Student: The target is thiamine monophosphate synthase from Chlorobiaceae, and the site mixes acidic, basic and greasy side chains with exposed backbone. How does a nanobody satisfy all of these at once?

Target sequence: MKHNRKKETPLPRLHLISSGKESSDTSTPLLNQLSLLPGSFPCMVQIREKQLNAKELLNLALKARAIKAPEGTLLLINERADIALAAGLDGVHLPESGCSASKLRPFTPGMIYGYSVHSASALRMAEESGADYLLFGPVFDTPSKRRYGAPQGLEKLGALCRSTSLPVFALGGISPMNARFCMDKGAYGIAGISLFQERSRLAEIIEQLYLHLHP

Starting nanobody: EVQLVESGGGLVRAGGSLRLSCAASLRTSSSRYYSMGWFRQDPGKEREFVAAIAGRFDRTSYPDSVKGRFTISKDNARNAVYLQMNNLKPEDTAVYYCAVARGNLKDPDVVDYWGQGTQVTVSS

The two are predicted to dock like this:
Amino acid sequence: MKHNRKKETPLPRLHLISSGKESSDTSTPLLNQLSLLPGSFPCMVQIREKQLNAKELLNLALKARAIKAPEGTLLLINERADIALAAGLDGVHLPESGCSASKLRPFTPGMIYGYSVHSASALRMAEESGADYLLFGPVFDTPSKRRYGAPQGLEKLGALCRSTSLPVFALGGISPMNARFCMDKGAYGIAGISLFQERSRLAEIIEQLYLHLHP
Amino acid sequence: EVQLVESGGGLVRAGGSLRLSCAASLRTSSSRYYSMGWFRQDPGKEREFVAAIAGRFDRTSYPDSVKGRFTISKDNARNAVYLQMNNLKPEDTAVYYCAVARGNLKDPDVVDYWGQGTQVTVSS
């Protein structure tokens, strides 16, 4: 599903992150998720499956790329720029400690690089490393993150959004009911993992979120 | 040090159009982490955000007062930014300043470099 990008298009405002529960044997939740994306709402989709070895991950990426996704939808992979290149993906998402995108870019022309950031110093490092977008979170409380302390909150999201010109995707505990508050703080868009995992409601949730993402 | 040079200001009748240009010095980066844009100021008042464009994907932003009438664009090869102002109103009369910042331009306090300003006067 990779488009020939003669002119840079705006990034989609939704960033779906895969479940982390893919298996090489049977059902492929990511592939099903991709096939169910509504046609009018481009998304960024990040393959993040740390349990898969490189062969399994490449195979998954190739299958994901073969699915006809909505126009403007981009496929990214967590960390593995080599797999992104081999599978013809659109970009790579890196952790705060990840490799410099500026050093990778000569080998991956046209790719999009994002970074997770949790602080002002990490923001500056991501900018210097050549980031194209940022993920920031958790913004709201989530069951999976309660052991690690309080969420970052809307005020820290706002401060980050004011201090950078990069698109910031808010992540963590976000739903159609609270997404507007993130956008009011200056977020470019919304990211999620579990938010997008109920496939029978995937299109509905995406449509509801898009009501709040108006440019 | 970045230097910004504005041009294109002048006198125009209400309903008319002007196109402002801002050329940056050769050391200005069209980098994905810098914003370029425009503010305006009436005498004795604070500078008001007008438009910003930023990053690899030309992300733009405008306040409601100019949205739909003003369009910002940039030319990375020339290190330049442009403001197309259509359907001008007397309340658009101001000195217009080119600005460059590493952060979000909506707040004048984050601006790293200012231009000298160019006068726009809209007569009724």
């Amino acid at each position: 599903m990779k488009h020939n990008r003669k002119k840079e298009t705006p990034l989609p405002r939704l960033h779906l992150i895969s479940s982390g529960k893919e298996s090489s044997d049977t059902s492929t939740p990511l592939l099903n998720q991709l096939s169910l994306l509504p046609g009018s709402f481009p998304c960024m989709v990040q393959i993040r499956e740390k349990q898969l070895n490189a062969k399994e991950l490449l195979n998954l990426a190739l299958k994901a790329r073969a699915i006809k996704a909505p126009e403007g939808t981009l496929l990214l992979i967590n960390e593995r720029a080599d797999i992104a290149l081999a599978a013809g993906l659109d970009g790579v998402h890196l952790p705060e400690s990840g490799c410099s995108a500026s050093k990778l870019r000569p080998f991956t022309p046209g790719m999009i690089y994002g970074y997770s950031v949790h602080s002002a110093s990490a923001l500056r490092m991501a900018e210097e490393s050549g980031a194209d977008y940022l993920l920031f979170g958790p913004v709201f409380d989530t069951p999976s993150k309660r052991r690690y302390g309080a969420p970052q909150g809307l005020e820290k999201l706002g401060a980050l959004c004011r201090s950078t010109s990069l698109p910031v995707f808010a992540l963590g505990g976000i739903s159609p009911m609270n997404a507007r508050f993130c956008m009011d703080k200056g977020a470019y868009g919304i990211a999620g993992i579990s938010l997008f995992q109920e496939r029978s409601r995937l299109a509905e949730i995406i449509e509801q979120l898009y009501l709040h993402l108006h440019p | 040090e970045v230097q910004l040079v504005e041009s294109g200001g002048g006198l125009v009748r209400a309903g008319g159009s002007l196109r402002l240009s801002c050329a940056a010095s050769l050391r200005t980066s069209s980098s994905r982490y810098y914003s370029m844009g425009w503010f305006r100021q009436d005498p004795g008042k604070e500078r008001e955000f007008v438009a910003a464009i930023a990053g690899r994907f030309d992300r733009t932003s405008y306040p409601d007062s100019v949205k739909g009438r003003f369009t910002i664009s940039k030319d990375n090869a020339r290190n330049a930014v442009y403001l197309q102002m259509n359907n001008l109103k007397p309340e658009d009369t101001a000195v217009y300043y080119c600005a460059v910042a590493r952060g979000n331009l909506k707040d004048p306090d984050v601006v790293d470099y200012w231009g000298q300003g160019t006068q726009v006067t809209v007569s009724s």

Tutor: Take it variant by variant, comparing each with the baseline, the best design so far. Every structure and effect on binding here is a computational prediction, not a measurement. Numbering is sequential along each chain rather than by an antibody scheme, and substitutions are always in the binder.

Student: Are Arg56Tyr in CDR2 and Arg102Thr in CDR3 likely to hurt the interaction?

Tutor: Yes, the prediction is far worse. Arg56 forms salt bridges with target Glu8 and Asp132, and Arg102 with target Glu127. The variant has no reliable pose, plausibly because neutral side chains cannot replace that charge pairing.

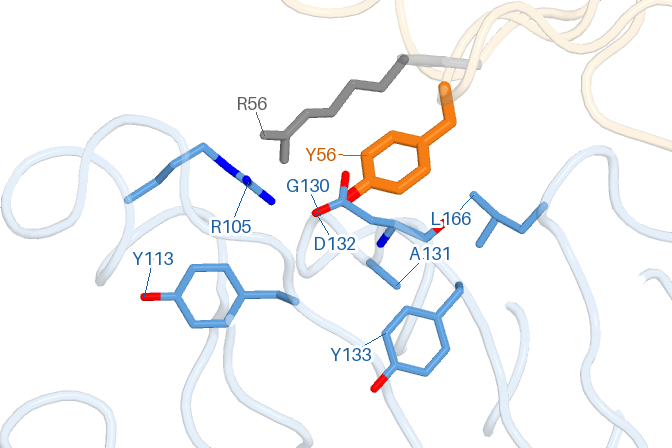
Arg56Tyr laid onto the earlier pose near target Arg105 and Asp132, with the old side chain gray, the new one orange and target residues blue. Each close-up shows one of several predicted models, with close polar atoms joined by dashes; the text counts only contacts that most of the models share.

Student: Arg56Lys, Arg59Pro and Asn104Asp would impair recognition. True?

Tutor: True, predicted recognition is severely impaired, and no convincing complex forms. Lysine keeps the charge but lacks the branched tip available to Arg56, which hydrogen-bonds to the backbone of target Gly110 and Met111. Proline could also distort CDR2, where Arg59 rests on target Tyr188, and aspartate adds charge where CDR3's Asn104 meets target Arg162. Any could be responsible.

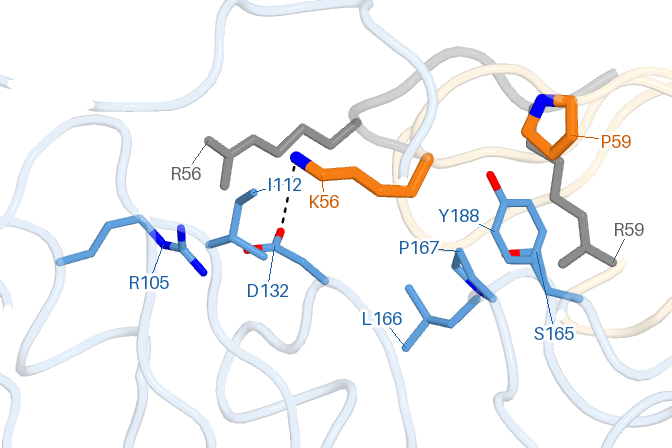
Arg56Lys and Arg59Pro near target Asp132, Pro167 and Tyr188.

Student: What do Tyr33Arg, Ala54Gly and Arg59Tyr do to binding?

Tutor: It is predicted to become much weaker. Tyr33, in CDR1, lies against target Glu127, while Ala54 in CDR2 only grazes target Ser165. Arginine might seem suited to a glutamate, but without a trustworthy pose I cannot tell what it or the others do.

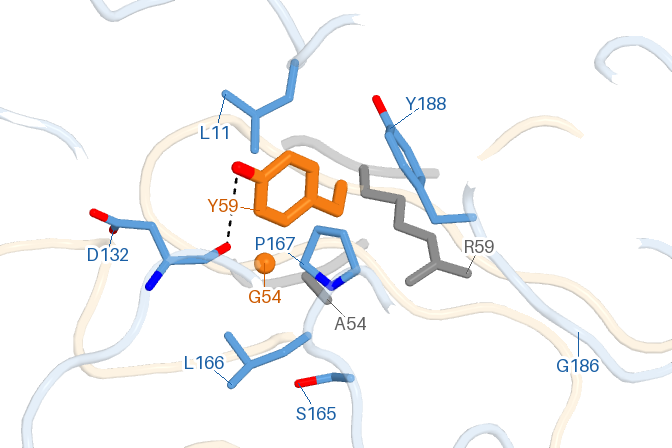
Arg59Tyr and Ala54Gly near target Ser165, Pro167 and Tyr188.

Student: Do Arg32Phe, Phe57Arg and Val110Thr give the target a stronger partner?

Tutor: No, a much weaker one is predicted, with no settled placement. CDR1's Arg32 gives up the charge that pairs with target Asp132. CDR2's Phe57 covers target Leu11 and Ile112, greasy residues that probably suit arginine poorly. The binder's Val110, in CDR3, has no steady contact to lose.

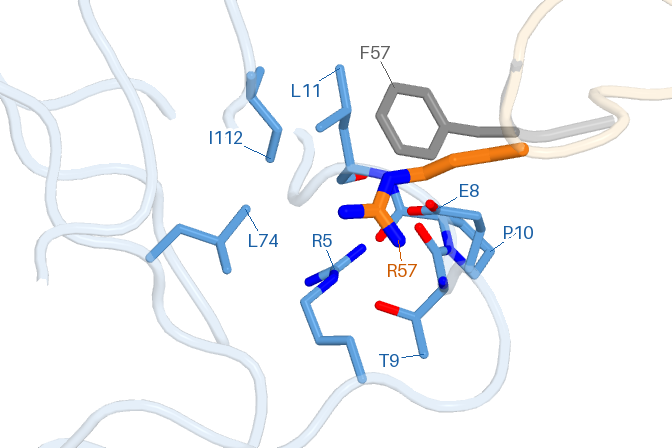
Phe57Arg laid onto the earlier pose near target Glu8, Leu11 and Ile112.

Student: Do Arg59Ile and Asn104Lys make the binder stick better?

Tutor: Yes, predicted binding improves, and this becomes the baseline. Ile59 touches target Pro167 as well as Tyr188, a sensible setting for a nonpolar side chain. Lys104 retains the packing and backbone pairing with target Arg162 and adds a hydrogen bond to the backbone of target Thr164. Phe57 also gains contact with target Asp132. Either substitution could supply the benefit.

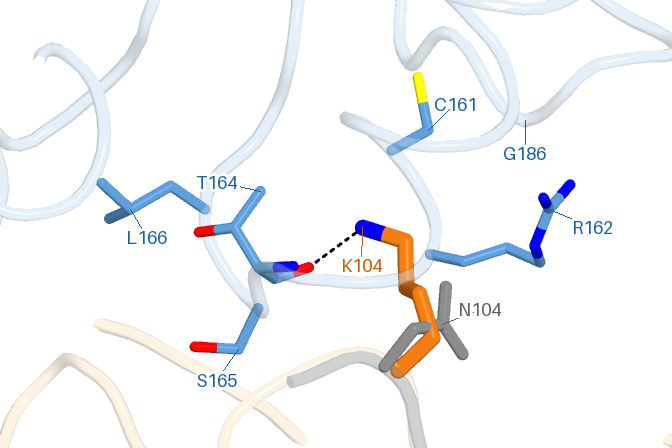
Asn104Lys near target Cys161, Arg162 and Thr164.

Student: Are Ala54Phe and Arg56Tyr likely to hurt?

Tutor: Yes, badly, by the prediction, which finds no dependable pose. Tyrosine again removes the charge facing target Asp132, and phenylalanine may crowd the spot where Ala54 brushes target Ser165.

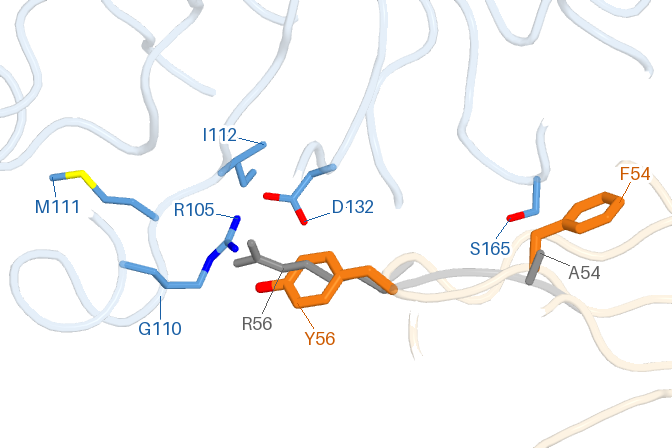
Arg56Tyr and Ala54Phe laid onto the earlier pose near target Ile112, Asp132 and Ser165.

Student: Arg56Trp, Asp58Asn and Lys104Leu would impair recognition. True?

Tutor: True, a large loss is predicted, and the docking is uncertain. Tryptophan cannot form Arg56's salt bridge, and leucine has no side-chain donor for the target backbone near Lys104. Asp58 in CDR2 has no lasting contact, so I suspect it less.

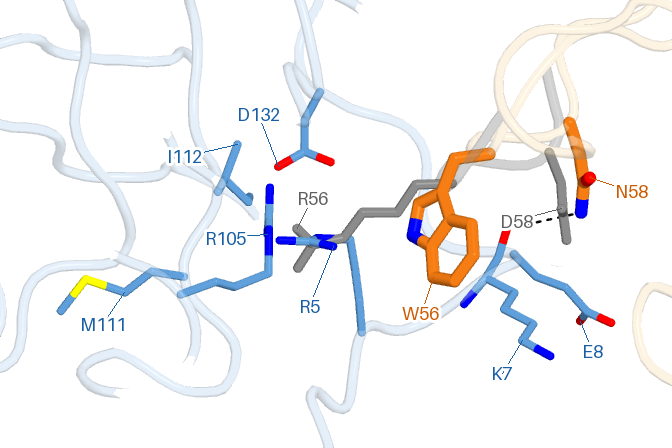
Arg56Trp and Asp58Asn near target Glu8, Met111 and Asp132.

Student: What follows from Tyr33Ile, Ser35Leu and Ile59Pro?

Tutor: Much weaker predicted binding, with no credible pose. In this baseline Tyr33 contacts target Leu166 and hydrogen-bonds to the backbone of target Glu127, and isoleucine lacks its reach and hydroxyl. Leucine adds bulk in CDR1, where Ser35 skims target Ser165, and proline may again strain CDR2.

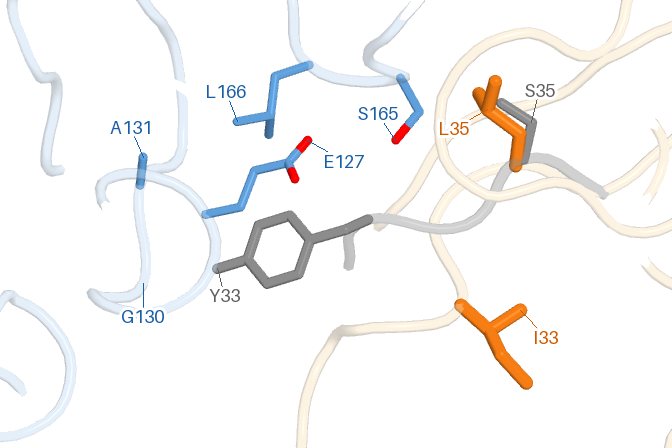
Tyr33Ile and Ser35Leu laid onto the earlier pose near target Glu127, Ser165 and Leu166.

Student: Do Arg32Lys, Arg56Ile and Phe57Glu make a stronger partner?

Tutor: No, a far weaker one is expected, and it cannot be placed reliably. All three positions contact target Asp132 in the baseline. Lysine conserves one positive charge, but isoleucine removes another and glutamate brings a negative one, which plausibly repels the aspartate and suits target Leu11 and Ile112 badly.

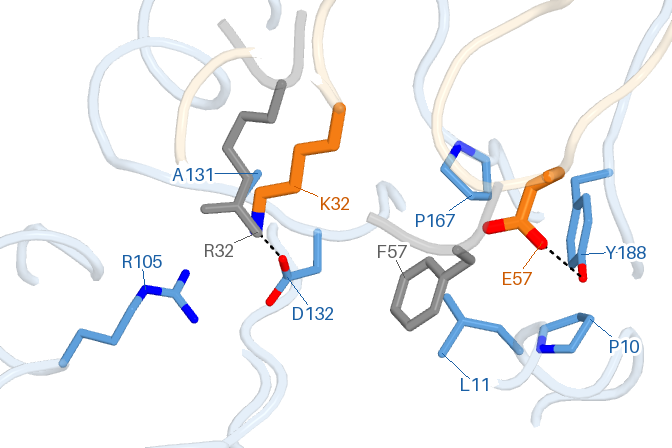
Arg32Lys and Phe57Glu near target Leu11, Arg105 and Asp132.

Student: Do Arg32Asn and Tyr33Gln make it stick better?

Tutor: No, predicted binding stays roughly level, so the baseline stands. Asn32 trades the salt bridge for hydrogen bonds to target Asp132 and the backbone of target Ala131. It also takes up contacts with target Ser165 and Leu166, and removes a positive charge near target Arg105. Gln33 makes only glancing contact, and Lys104 loses its bond to target Thr164. Gains and losses may cancel.

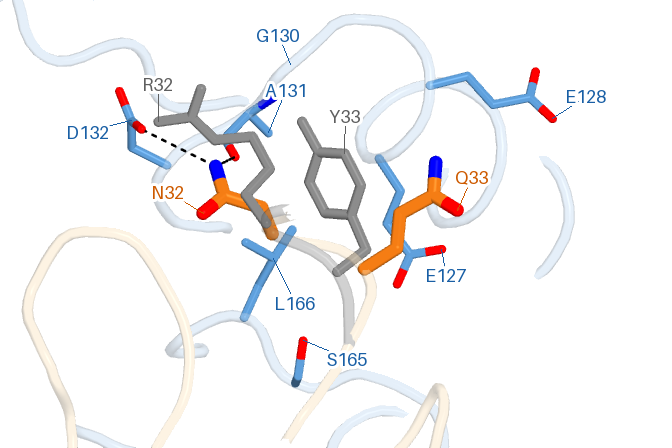
Arg32Asn and Tyr33Gln near target Glu127, Ala131, Asp132 and Leu166.

Student: Are Ser30Arg, Ala101Ser and Gly103Ala likely to hurt?

Tutor: No, they are predicted to help, and all three enter the baseline. Positions 30 in CDR1 and 101 in CDR3 make no steady contact before or after. Gly103 only skirts the target, whereas Ala103 settles against target Ser163 and may stiffen CDR3, though its effect is not isolated. Elsewhere, Arg56 regains a salt bridge with target Glu8 and Arg32 leans on target Arg105, while Tyr33 loses its hydrogen bond to target Glu127.

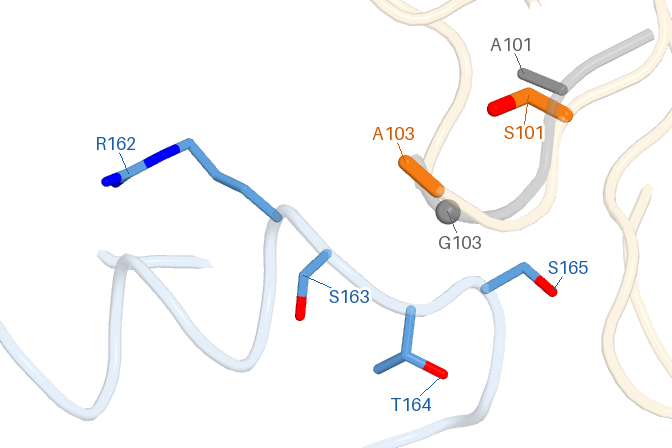
Gly103Ala and Ala101Ser near target Arg162, Ser163 and Ser165.

Student: Tyr33Phe and Arg102His would impair recognition. True?

Tutor: True, it is predicted to suffer. Arg102 now lies along target Arg124 and forms salt bridges with target Glu127 and Glu128. Histidine, shorter and mostly neutral, keeps only the backbone pairing with target Ser165. Phe33 touches target Gly130 instead of Glu127, Glu128 and Leu166. Both thus withdraw from the glutamates, a likely reason for the decline.

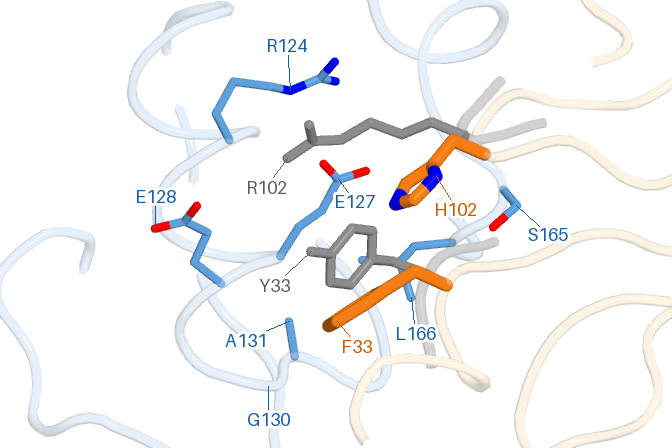
Arg102His and Tyr33Phe near target Arg124, Glu127, Glu128 and Gly130.

Student: What do Tyr33Leu, Phe57Leu and Ile59Val do?

Tutor: They weaken predicted binding. Leu57 and Val59 keep the same target neighbours, though smaller side chains may fill the space less well. Leu33 holds target Glu127 but loses Glu128 and Leu166, and Arg32 loses its salt bridge. New contacts elsewhere, including Ala54 against target Ser165, apparently do not compensate.

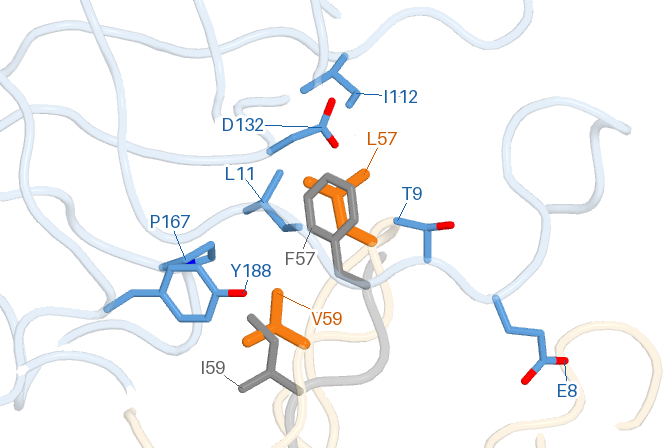
Phe57Leu and Ile59Val near target Leu11, Ile112, Pro167 and Tyr188.

Student: Do Tyr33Leu, Ile59Met and Arg102Lys make a stronger partner?

Tutor: No, a weaker one is predicted. Met59 preserves the contacts with target Pro167 and Tyr188, and Leu33 again covers less than tyrosine. Lys102 stays near the positive target Arg124 without bridging to the glutamates, which suggests that charge alone is insufficient here.

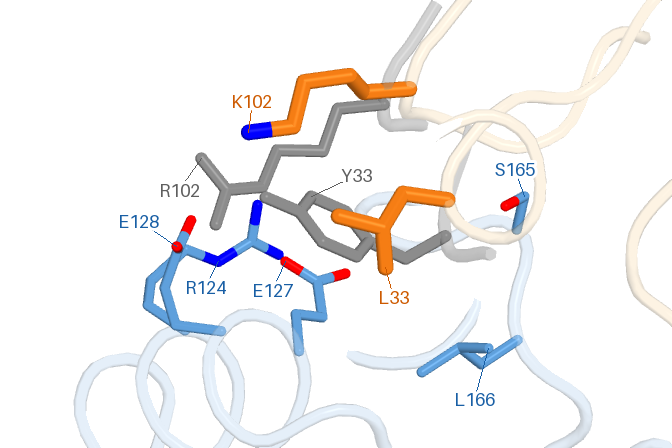
Arg102Lys and Tyr33Leu near target Arg124, Glu127 and Glu128.

Student: Do Arg102Tyr and Ala103Tyr make it stick better?

Tutor: No, predicted binding is far worse, with no clear pose. Tyrosine at 102 cannot form salt bridges with the target glutamates, and a ring at 103 may be too bulky where alanine meets target Ser163.

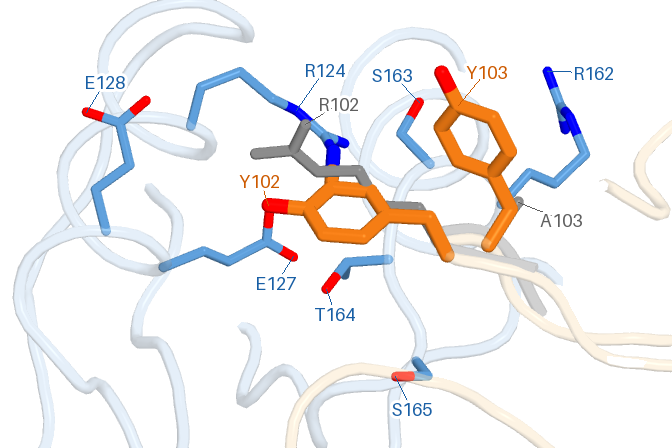
Arg102Tyr and Ala103Tyr near target Glu127, Glu128 and Ser163.

Student: Are Tyr33Glu, Phe57Pro and Arg102Lys likely to hurt?

Tutor: Yes, severely, and the prediction yields no firm pose. Glutamate puts negative charge beside target Glu127 and Glu128, just as the arginine pairing with them is replaced. Proline removes the ring covering target Leu11 and Ile112 and may bend CDR2.

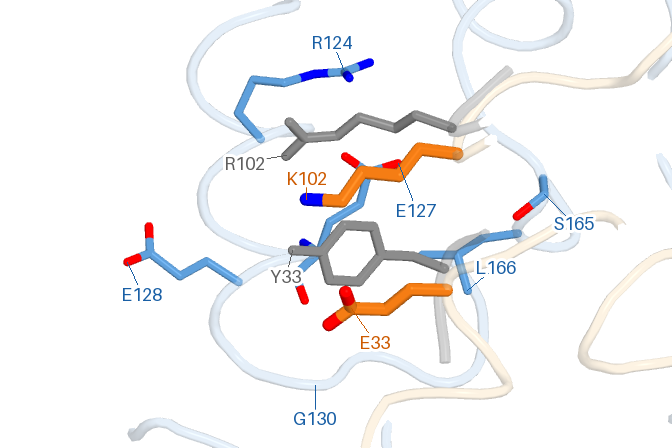
Arg102Lys and Tyr33Glu near target Glu127, Glu128 and Leu166.

Student: Tyr33Asn, Arg56Asn and Arg102Leu would impair recognition. True?

Tutor: True, predicted recognition falls steeply, and the pose shifts. Asn56 manages a hydrogen bond to target Asp132 but loses the salt bridges and backbone bonds. Leu102 keeps only its backbone pairing with target Ser165. Asn33 bonds to the backbone of target Glu127 but gives up tyrosine's packing. Neutral hydrogen bonds seem a poor exchange for these losses.

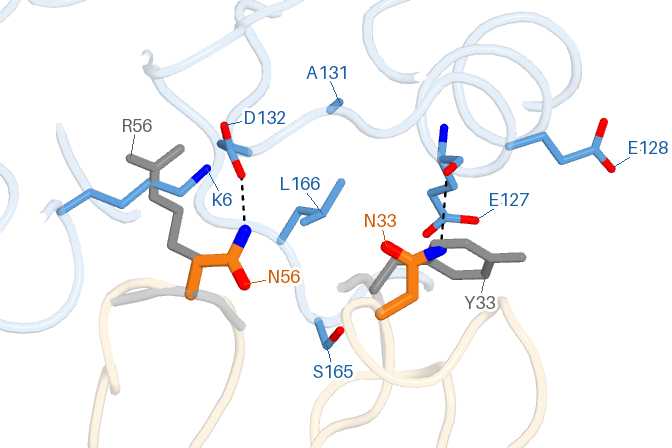
Arg56Asn and Tyr33Asn near target Glu127, Asp132 and Ser165.

Student: What do Phe57Trp, Arg102Ser and Ala103Val do to binding?

Tutor: It is predicted to weaken. Trp57 spreads onto target Glu8, Pro10 and Pro167 and hydrogen-bonds to the backbone of target Thr9, while Val103 additionally reaches target Thr164. But Ser102 hardly meets the target, and Lys104 loses its backbone pairing with target Arg162. Those losses probably outweigh the extra packing, so tryptophan and valine remain unjudged on their own.

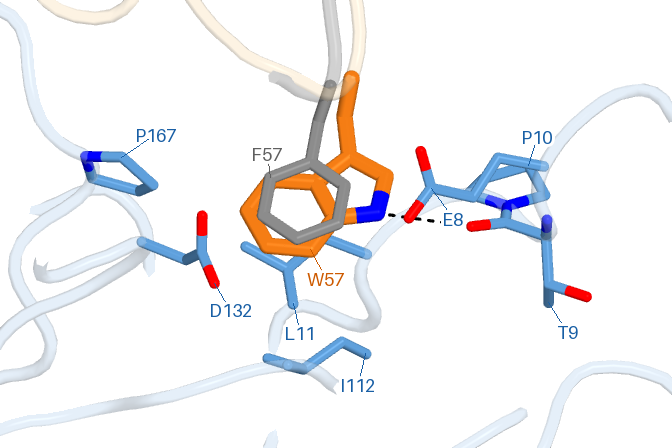
Phe57Trp near target Thr9, Pro10, Leu11 and Ile112.

Student: Which design is best overall, and what does this target want?

Tutor: The one carrying Ser30Arg, Arg59Ile, Ala101Ser, Gly103Ala and Asn104Lys. Its modelled interface is confident, and it is predicted to bind far better than the start.

Final sequence: EVQLVESGGGLVRAGGSLRLSCAASLRTSRSRYYSMGWFRQDPGKEREFVAAIAGRFDITSYPDSVKGRFTISKDNARNAVYLQMNNLKPEDTAVYYCAVSRAKLKDPDVVDYWGQGTQVTVSS

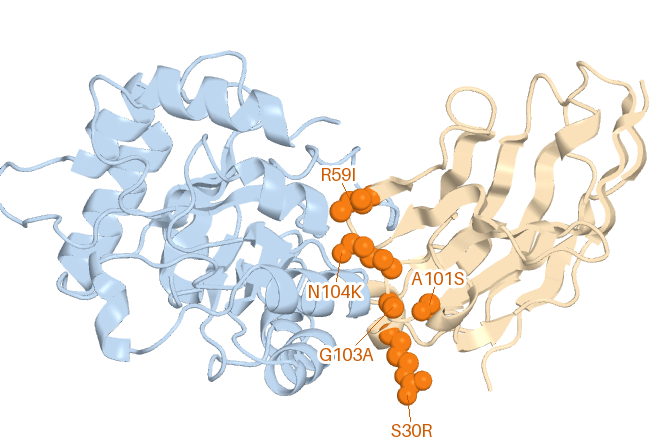
The whole final complex, with the target pale blue, the binder pale orange and side chains that differ from the start as orange spheres.

Tutor: The predictions favor arginine at binder positions 56 and 102. Arg56 engages target Glu8, Asp132 and nearby backbone, while Arg102 pairs with target Glu127 and Glu128. Every variant replacing either fares worse, even with lysine, although other substitutions always come along.

Between these charged regions, they favor nonpolar packing: Phe57 on target Leu11 and Ile112, and Ile59 on target Pro167 and Tyr188. In CDR3, a small Ala103 fits against target Ser163, and Lys104 bonds to the backbone of target Cys161, Arg162 and Thr164. In CDR1, Tyr33 covers target Glu127, Glu128 and Leu166 while Arg32 pairs with target Asp132, though asparagine at 32 with glutamine at 33 does about as well in an earlier baseline.

The combinations to avoid, on these predictions, are those that remove either key arginine, put charge at 57 or an acid at 33, introduce proline at 57 or 59, or place a bulky ring at 54 or 103.